# Designing a minibinder for a response regulator receiver domain

How can a small helical protein grip a surface that mixes nonpolar patches with charged groups? Burying nonpolar side chains requires a close fit, while polar groups that give up water need new partners. The site considered here poses both problems, with alanine, leucine and methionine lying among glutamates and arginines. It belongs to a response regulator receiver domain-containing protein from Rhodospirillales.

Target sequence: MNVLIVEDEPLIAASVEDALSGAGINTRSAANAAEALALAERTRFDLALLDVRLGYGESGLMLAEMLLESHAVPTLLLTGLSELPDHVGSFVLGVLHKPFSGADVVAAVHAVRRVVAGQAVEQQPLNLTFYGGRRRDQQDVPAFMALA

Starting minibinder, 71 residues: SEALDIPEALKRLFTYIARRPEVVARSNVRMLRSYIEEAERASREYPGDPEVRRAAREAIEVLERLIAAKQ

Computed backbone of the complex, before any changes:
């Protein structure tokens, strides 16, 4: 499994890299949208972890849409809080809310693996929320995956 | 140690904004302004690349129209 990390804070990016590497997950990191797009052109990724930034001119939401549309890379957002646009669930899997541990990131990636495979998620971090259309069971799925 | 084609990625980013205003319009005004800041930064960082500068300018024009429409 190859994971793209998009995070402009080097210490946060390194912390996420270390946690995922310790779980046997391959990672590449980009500090901005241009680097992420350039990496996605050269490497196939199964998931992007994308830090949403406000007010600094780098937007994670537009990048998430481009990664999905151009490279078929689904996204999990990393965010501190605040309201996100209602339509975000049409192009991202969900959100891992800050603060999060390395264990939270690893568990979130494993939960994404199950969701993408159409499997039930039995255990997930409390700070992980999947966007989704309603299902008849208790598991939410991202809206773009529920339309299959 | 492979070099990334950052100017090409910037052109793709700004071209997407200019060609998909219906998708970009879903963002709030604060996010639309952050896209303008990125385009302005890219023009300053790559002053010798006319395609980056043109793509950035076209994106800014669309973004400004979207902001005006929300206000």
């Amino acid at each position: 499994m190859n994971v793209l990390i998009v995070e402009d804070e080097p210490l946060i990016a390194a912390s996420v890299e270390d946690a995922l590497s310790g779980a046997g997950i391959n990672t590449r990191s980009a500090a901005n949208a241009a680097e992420a797009l350039a990496l996605a052109e050269r490497t196939r990724f199964d998931l992007a972890l994308l830090d949403v930034r406000l007010g600094y001119g780098e937007s994670g939401l537009m990048l998430a849409e481009m990664l999905l549309e151009s490279h078929a890379v689904p996204t999990l957002l990393l965010t501190g809080l605040s309201e996100l646009p209602d339509h975000v669930g049409s192009f991202v899997l969900g959100v891992l809310h800050k603060p999060f541990s390395g264990a939270d990131v690893v568990a979130a990636v494993h939960a994404v693996r199950r969701v993408v495979a159409g499997q039930a998620v039995e255990q997930q971090p409390l700070n992980l929320t999947f966007y989704g259309g309603r299902r008849r069971d208790q598991q939410d799925v991202p809206a773009f995956m529920a339309l299959a | 140690s492979e070099a990334l084609d950052i100017p090409e990625a910037l052109k793709r980013l700004f071209t997407y904004i200019a060609r998909r205003p219906e998708v970009v319009a879903r963002s709030n005004v604060r996010m639309l302004r952050s896209y303008i800041e990125e385009a302005e930064r890219a023009s300053r960082e790559y002053p010798g690349d006319p395609e980056v500068r043109r793509a950035a300018r076209e994106a800014i024009e669309v973004l400004e129209r979207l902001i005006a429409a929300k206000q």

All structures and all gains or losses in binding are computed, and none has been checked by experiment. Each step alters the parent, meaning the best design so far, and is compared with it.

## 1. Ser27Tyr

Ser27Tyr is predicted to strengthen binding greatly. The serine, in a binder loop, has no steady contact with the target. Tyrosine packs against target Leu61 and Met62 and hydrogen-bonds to Glu65, so its nonpolar ring and polar tip plausibly suit this mixed surface. Elsewhere, binder Glu38 gains a hydrogen bond to target Ser59, while binder Leu13 leaves target Met62. This design becomes the parent.

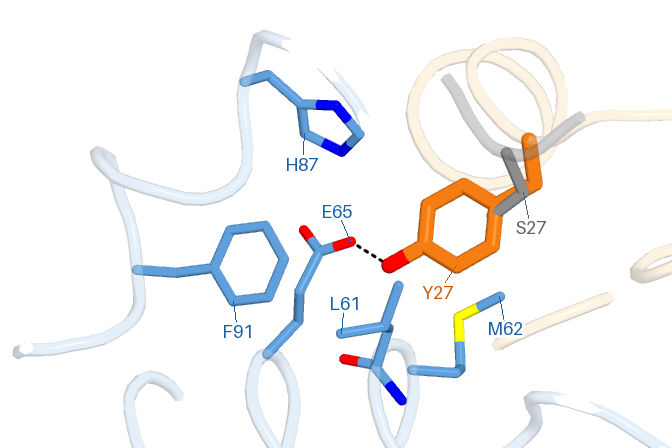
Ser27Tyr beside target Leu61, Met62 and Glu65, with the old side chain gray, the new one orange and target residues blue. These views use one predicted model apiece and draw its polar contacts as dashes; the description keeps to bonds found in a majority of the models.

## 2. Ile6Val

The Ile6Val design scores far below the parent. In the binder's first helix, isoleucine rests on target Ala34 and Glu35. Valine, one carbon smaller, only grazes Ala34, and binder Ala9 also loses target Ala38. Because a target alanine projects so little, the binder probably has to supply the reach. Ile6 stays.

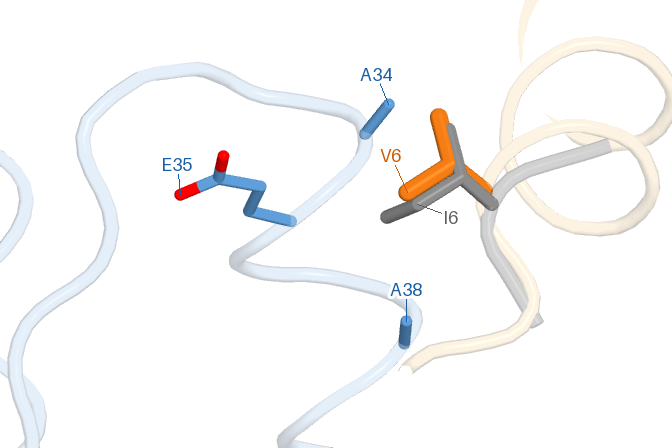
Ile6Val with target Ala34, Glu35 and Ala38.

## 3. Glu2Tyr

Glu2Tyr underperforms the parent in silico. Both side chains, in the binder's N-terminal loop, make only glancing contact with target Arg42. Losing a negative charge near that arginine may be the cost, though the contacts do not settle it: binder Arg26 even gains a hydrogen bond to target Ser90. The change is dropped.

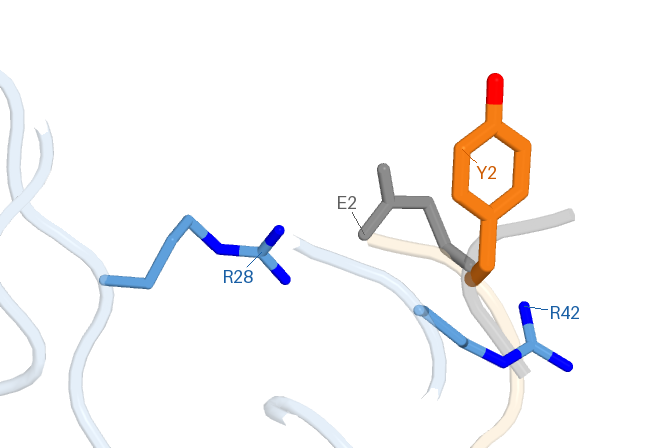
Glu2Tyr with target Arg28 and Arg42.

## 4. Ile6Asp + Glu8Arg + Glu38Tyr

Together, these changes are computed to be strongly unfavorable. Binder Asp6 hardly reaches target Ala34, and binder Leu4 loses its packing on target Glu35, Ala38 and Leu39. Position 8 has no steady contact before or after. In the binder's third helix, Tyr38 replaces a hydrogen bond to target Ser59 with packing on Tyr56 and Ser59.

A short, charged residue at position 6 is a likely culprit given step 2, but the effects cannot be separated. None of the changes is kept.

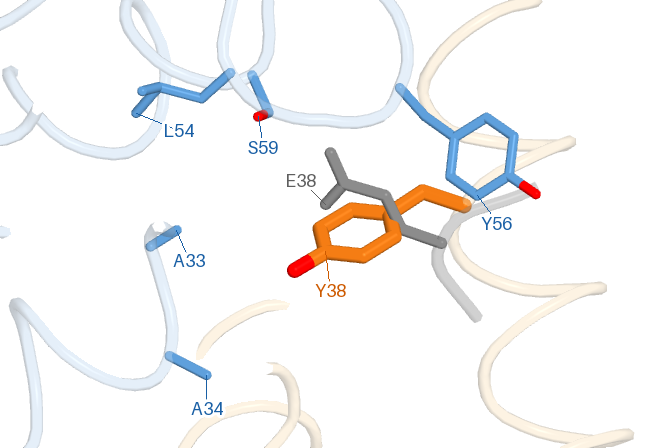
Glu38Tyr with target Ala33, Tyr56 and Ser59.

## 5. Glu2Lys + Asp5Tyr + Ile6Gln

This combination scores far below the parent. The binder can no longer be placed reliably on the target, so no new contacts can be described. In the parent, binder Glu2 and Asp5 only brush target Arg42 and Ala38, respectively, while Ile6 packs on Ala34 and Glu35. Reversing a charge near an arginine and making a packing residue polar could both hurt. The parent is retained.

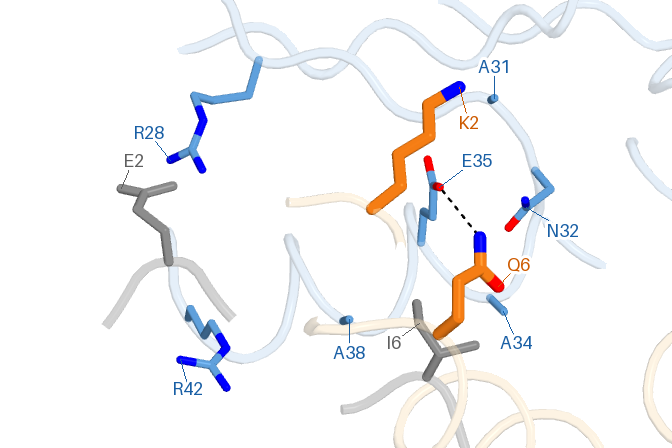
Ile6Gln and Glu2Lys with target Ala34, Glu35, Ala38 and Arg42.

## 6. Tyr16Arg

Tyr16Arg is predicted to weaken binding sharply, and the modelled complex has no dependable arrangement. From the binder's first helix, tyrosine covers target Met62, Met66 and Glu69 and hydrogen-bonds to Glu69. Arginine might seem a natural partner for that glutamate, but a flexible, charged chain is probably a poor substitute for a ring lying against methionine. The change is rejected.

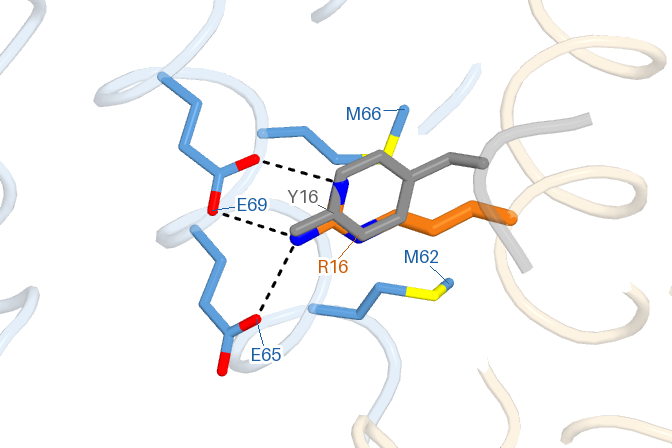
Tyr16Arg with target Met62, Glu65, Met66 and Glu69.

## 7. Leu4Ile

In silico, Leu4Ile underperforms by a wide margin. Leucine, in the binder's N-terminal loop, packs on target Glu35, Ala38 and Leu39; isoleucine keeps the first two but misses Leu39. The residues are isomers, with isoleucine branching closer to the backbone, so shape appears to matter more here than general hydrophobicity. Leu4 remains.

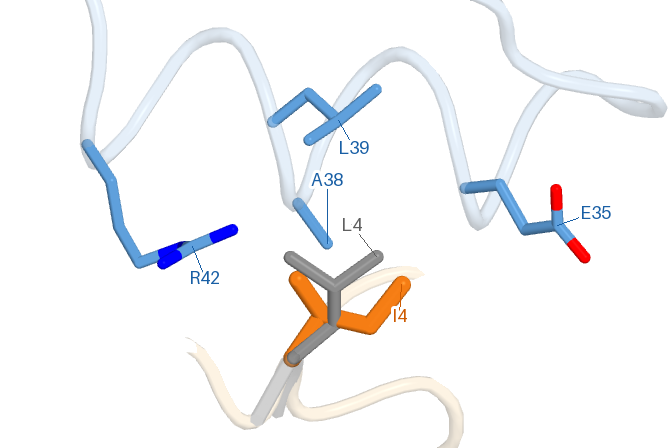
Leu4Ile with target Glu35, Ala38, Leu39 and Arg42.

## 8. Val24Phe

The computed effect of Val24Phe is highly unfavorable. Either residue, on the binder's second helix, packs against target Met62. With phenylalanine, however, binder Tyr16 and Tyr27 both lose that methionine, although Leu13 regains it, and binder Glu38 loses its hydrogen bond to target Ser59. The larger ring seems to crowd out useful neighbors, and valine is kept.

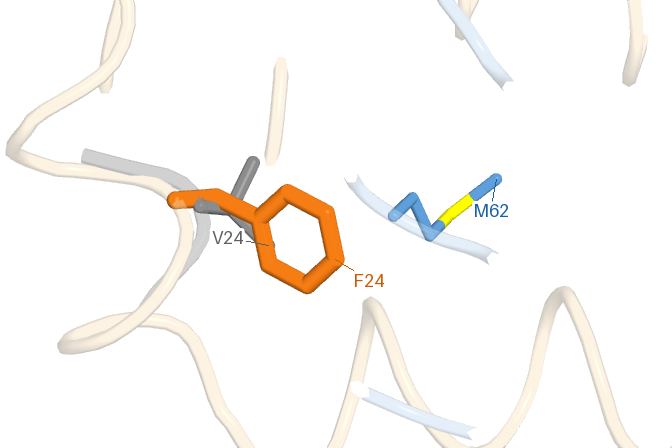
Val24Phe with target Met62.

## 9. Arg20Val

With Arg20Val, the design scores below the parent. The arginine extends from a binder loop to form a salt bridge with target Glu69. Valine, short and uncharged, finds no steady partner, and binder Tyr16 stops packing on Glu69 as well. The salt bridge may therefore help organize the neighboring contact. Arg20 stays.

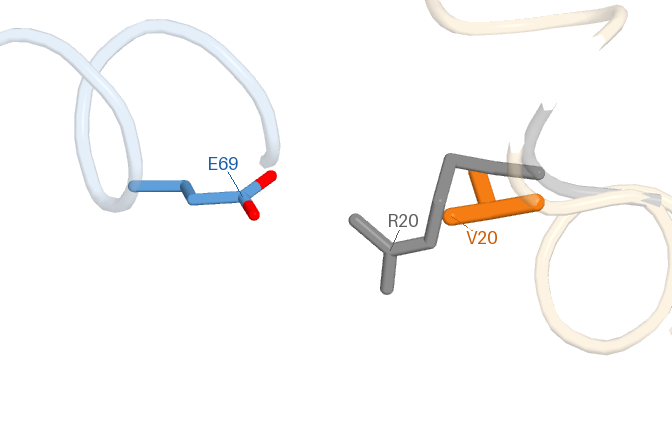
Arg20Val with target Glu69.

## 10. Glu38Thr

Glu38Thr outperforms the parent in silico. The binder's glutamate hydrogen-bonds to target Ser59, whereas threonine bonds to target Glu58. Binder Met31 also shifts its packing from Glu58 to Ser59. A neutral hydroxyl can donate a hydrogen bond to a carboxylate without bringing a second negative charge close, which may explain the gain. This design is the new parent.

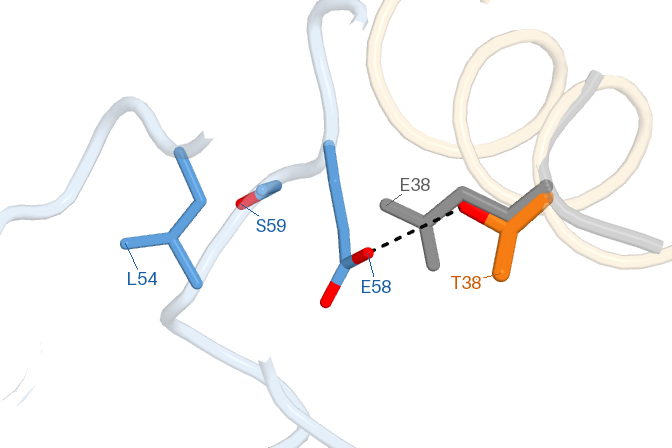
Glu38Thr with target Leu54, Glu58 and Ser59.

## 11. Glu8Asn + Tyr16Trp + Met31Glu

These changes are jointly predicted to strengthen binding. Binder position 8 still has no steady contact. Trp16 preserves the packing on target Met66 and Glu69 and the hydrogen bond to Glu69, while exchanging Met62 for Glu65. Like tyrosine, it combines a ring with a hydrogen-bond donor. In the binder's third helix, Glu31 keeps methionine's contact with target Ser59 but gives up Leu61 and Pro85.

Binder Leu13, Val23 and Tyr35 also gain packing on target Leu37, Glu65 and Ala33, respectively. No single change can be credited, and all three pass into the new parent.

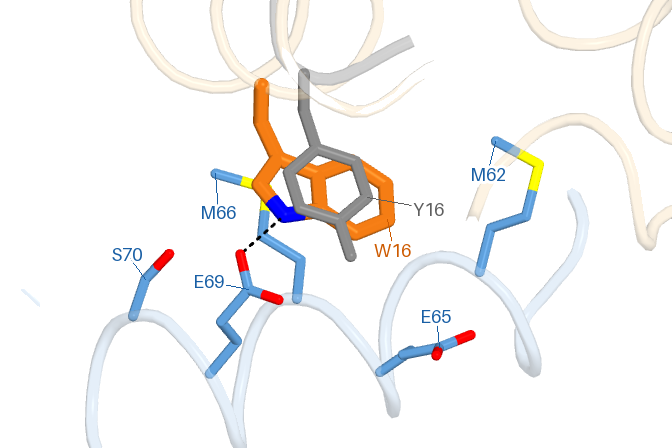
Tyr16Trp with target Met62, Glu65, Met66, Glu69 and Ser70.

## 12. Ser34Ala

Ser34Ala scores about level with the parent. This serine, in the binder's third helix, packs on target Glu58 and hydrogen-bonds to the Ser59 backbone. Alanine packs on target Gly57 instead, and binder Val23 loses target Glu65. Binder Glu31 picks up a hydrogen bond to Ser59, perhaps offsetting the loss of the hydroxyl. The parent keeps its serine.

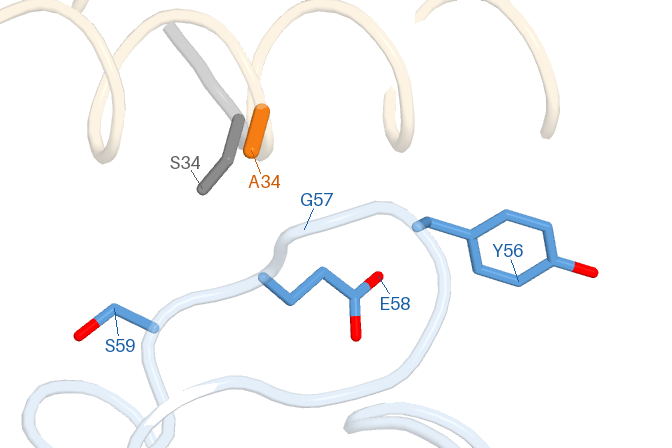
Ser34Ala with target Tyr56, Gly57, Glu58 and Ser59.

## 13. Arg41Phe

Arg41Phe is computed to be unfavorable. Farther along the same binder helix, arginine packs on target Tyr56 and forms a salt bridge with Glu58. Phenylalanine makes no steady contact, despite the nearby aromatic ring. Binder Ser34 also moves its hydrogen bond from the target's Ser59 backbone to that of Gly57. Arginine's reach and charge both seem useful, and it is retained.

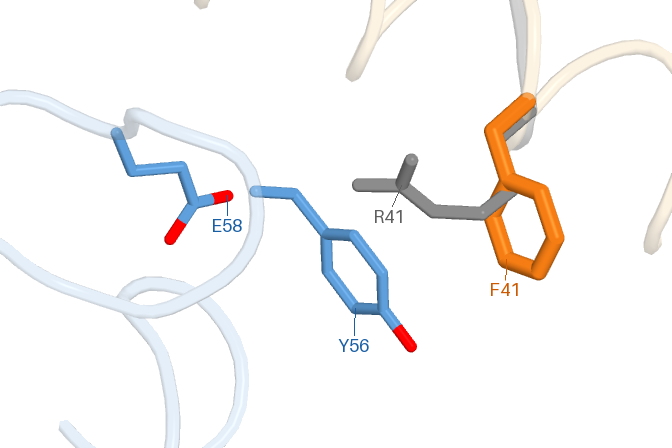
Arg41Phe with target Tyr56 and Glu58.

## 14. Arg30Glu

Predicted binding is essentially unchanged by Arg30Glu. The arginine in the binder's third helix packs against target Arg53, putting like charges close together. Glutamate removes that pairing but scarcely touches Arg53 and forms no salt bridge. Relief of repulsion and loss of packing may roughly cancel. The change is not carried forward.

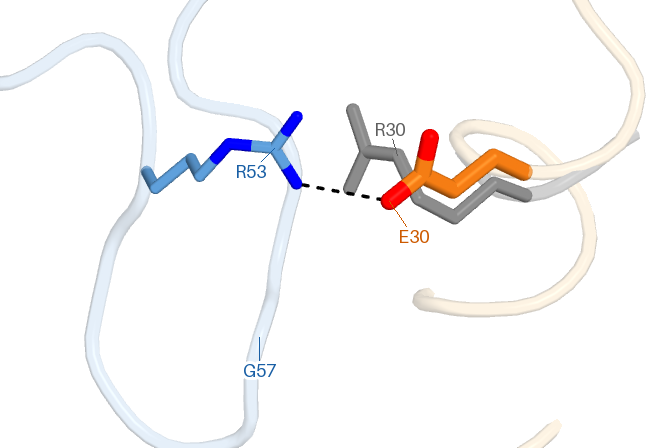
Arg30Glu with target Arg53 and Gly57.

## 15. Ile6Thr + Trp16Arg + Tyr27Ser

This design heavily underperforms in silico, and its position on the target becomes uncertain. It removes the binder side chains that cover three target patches: Ala34 and Glu35; Glu65, Met66 and Glu69; and Leu61 and Met62. The result agrees with steps 1, 2 and 6, although it cannot apportion the loss. All three changes are discarded.

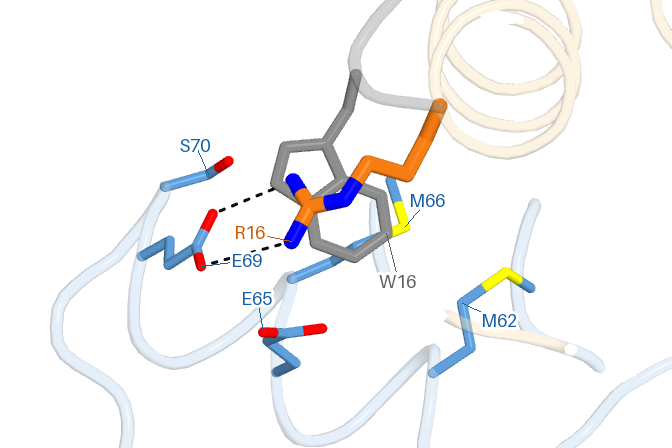
Trp16Arg with target Met62, Glu65, Met66, Glu69 and Ser70.

## 16. Leu10Val

Leu10Val is predicted to weaken binding. Leucine in the binder's first helix packs on target Ala34, which the shorter valine only skims. Binder Leu13 gains contact with target Met66, apparently without making up the difference. As at position 6, reaching this alanine seems to require a longer nonpolar side chain, so Leu10 stays.

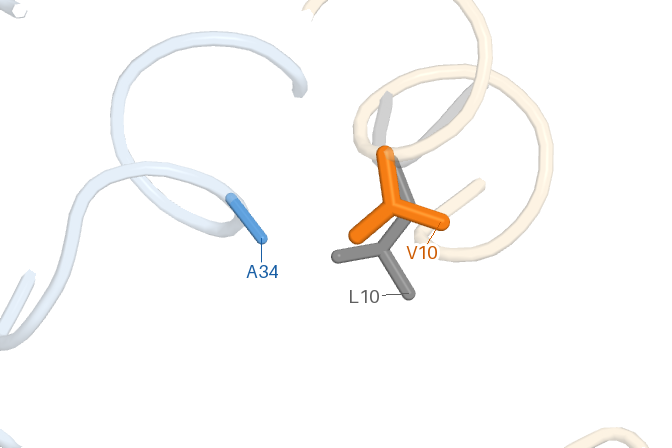
Leu10Val with target Ala34.

## What the predictions favor

The best design comes from step 11 and carries Glu8Asn + Tyr16Trp + Ser27Tyr + Met31Glu + Glu38Thr. It scores far above the starting design, and its interface is modelled with confidence.

Final sequence: SEALDIPNALKRLFTWIARRPEVVARYNVRELRSYIETAERASREYPGDPEVRRAAREAIEVLERLIAAKQ

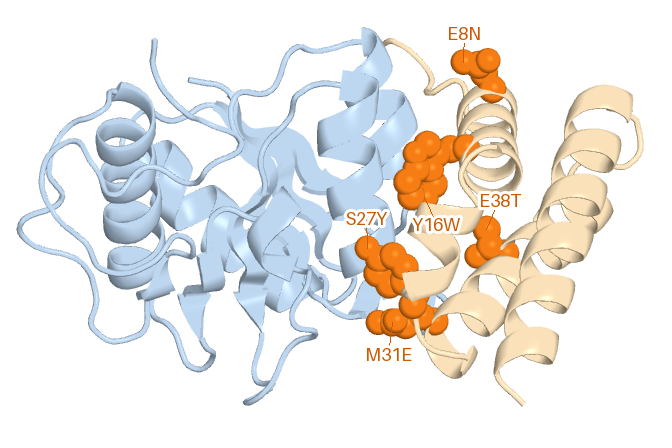
The final complex, with the target pale blue, the binder pale orange and side chains that differ from the start as orange spheres.

Around target Ala34, Ala38 and Leu39, the predictions favor aliphatic side chains with the reach and shape of binder Leu4, Ile6 and Leu10. Around target Leu61, Met62, Glu65, Met66 and Glu69, they favor aromatic rings that also donate hydrogen bonds: tyrosine at binder position 27 and tryptophan or tyrosine at 16, with the compact Val24 alongside.

The target's acidic groups are best matched in these models by binder Arg20 at Glu69, and by Arg41 and the neutral Thr38 at Glu58. Binder Glu2, which forms a salt bridge with target Arg42 in the final model, is also worth keeping. Positions 30 and 34 each tolerate the one alternative tried.

The predictions argue against shortening binder residues 6 and 10, moving the branch point at 4, adding bulk at 24, placing arginine at 16, or trading the salt bridges at 20 and 41 for nonpolar side chains.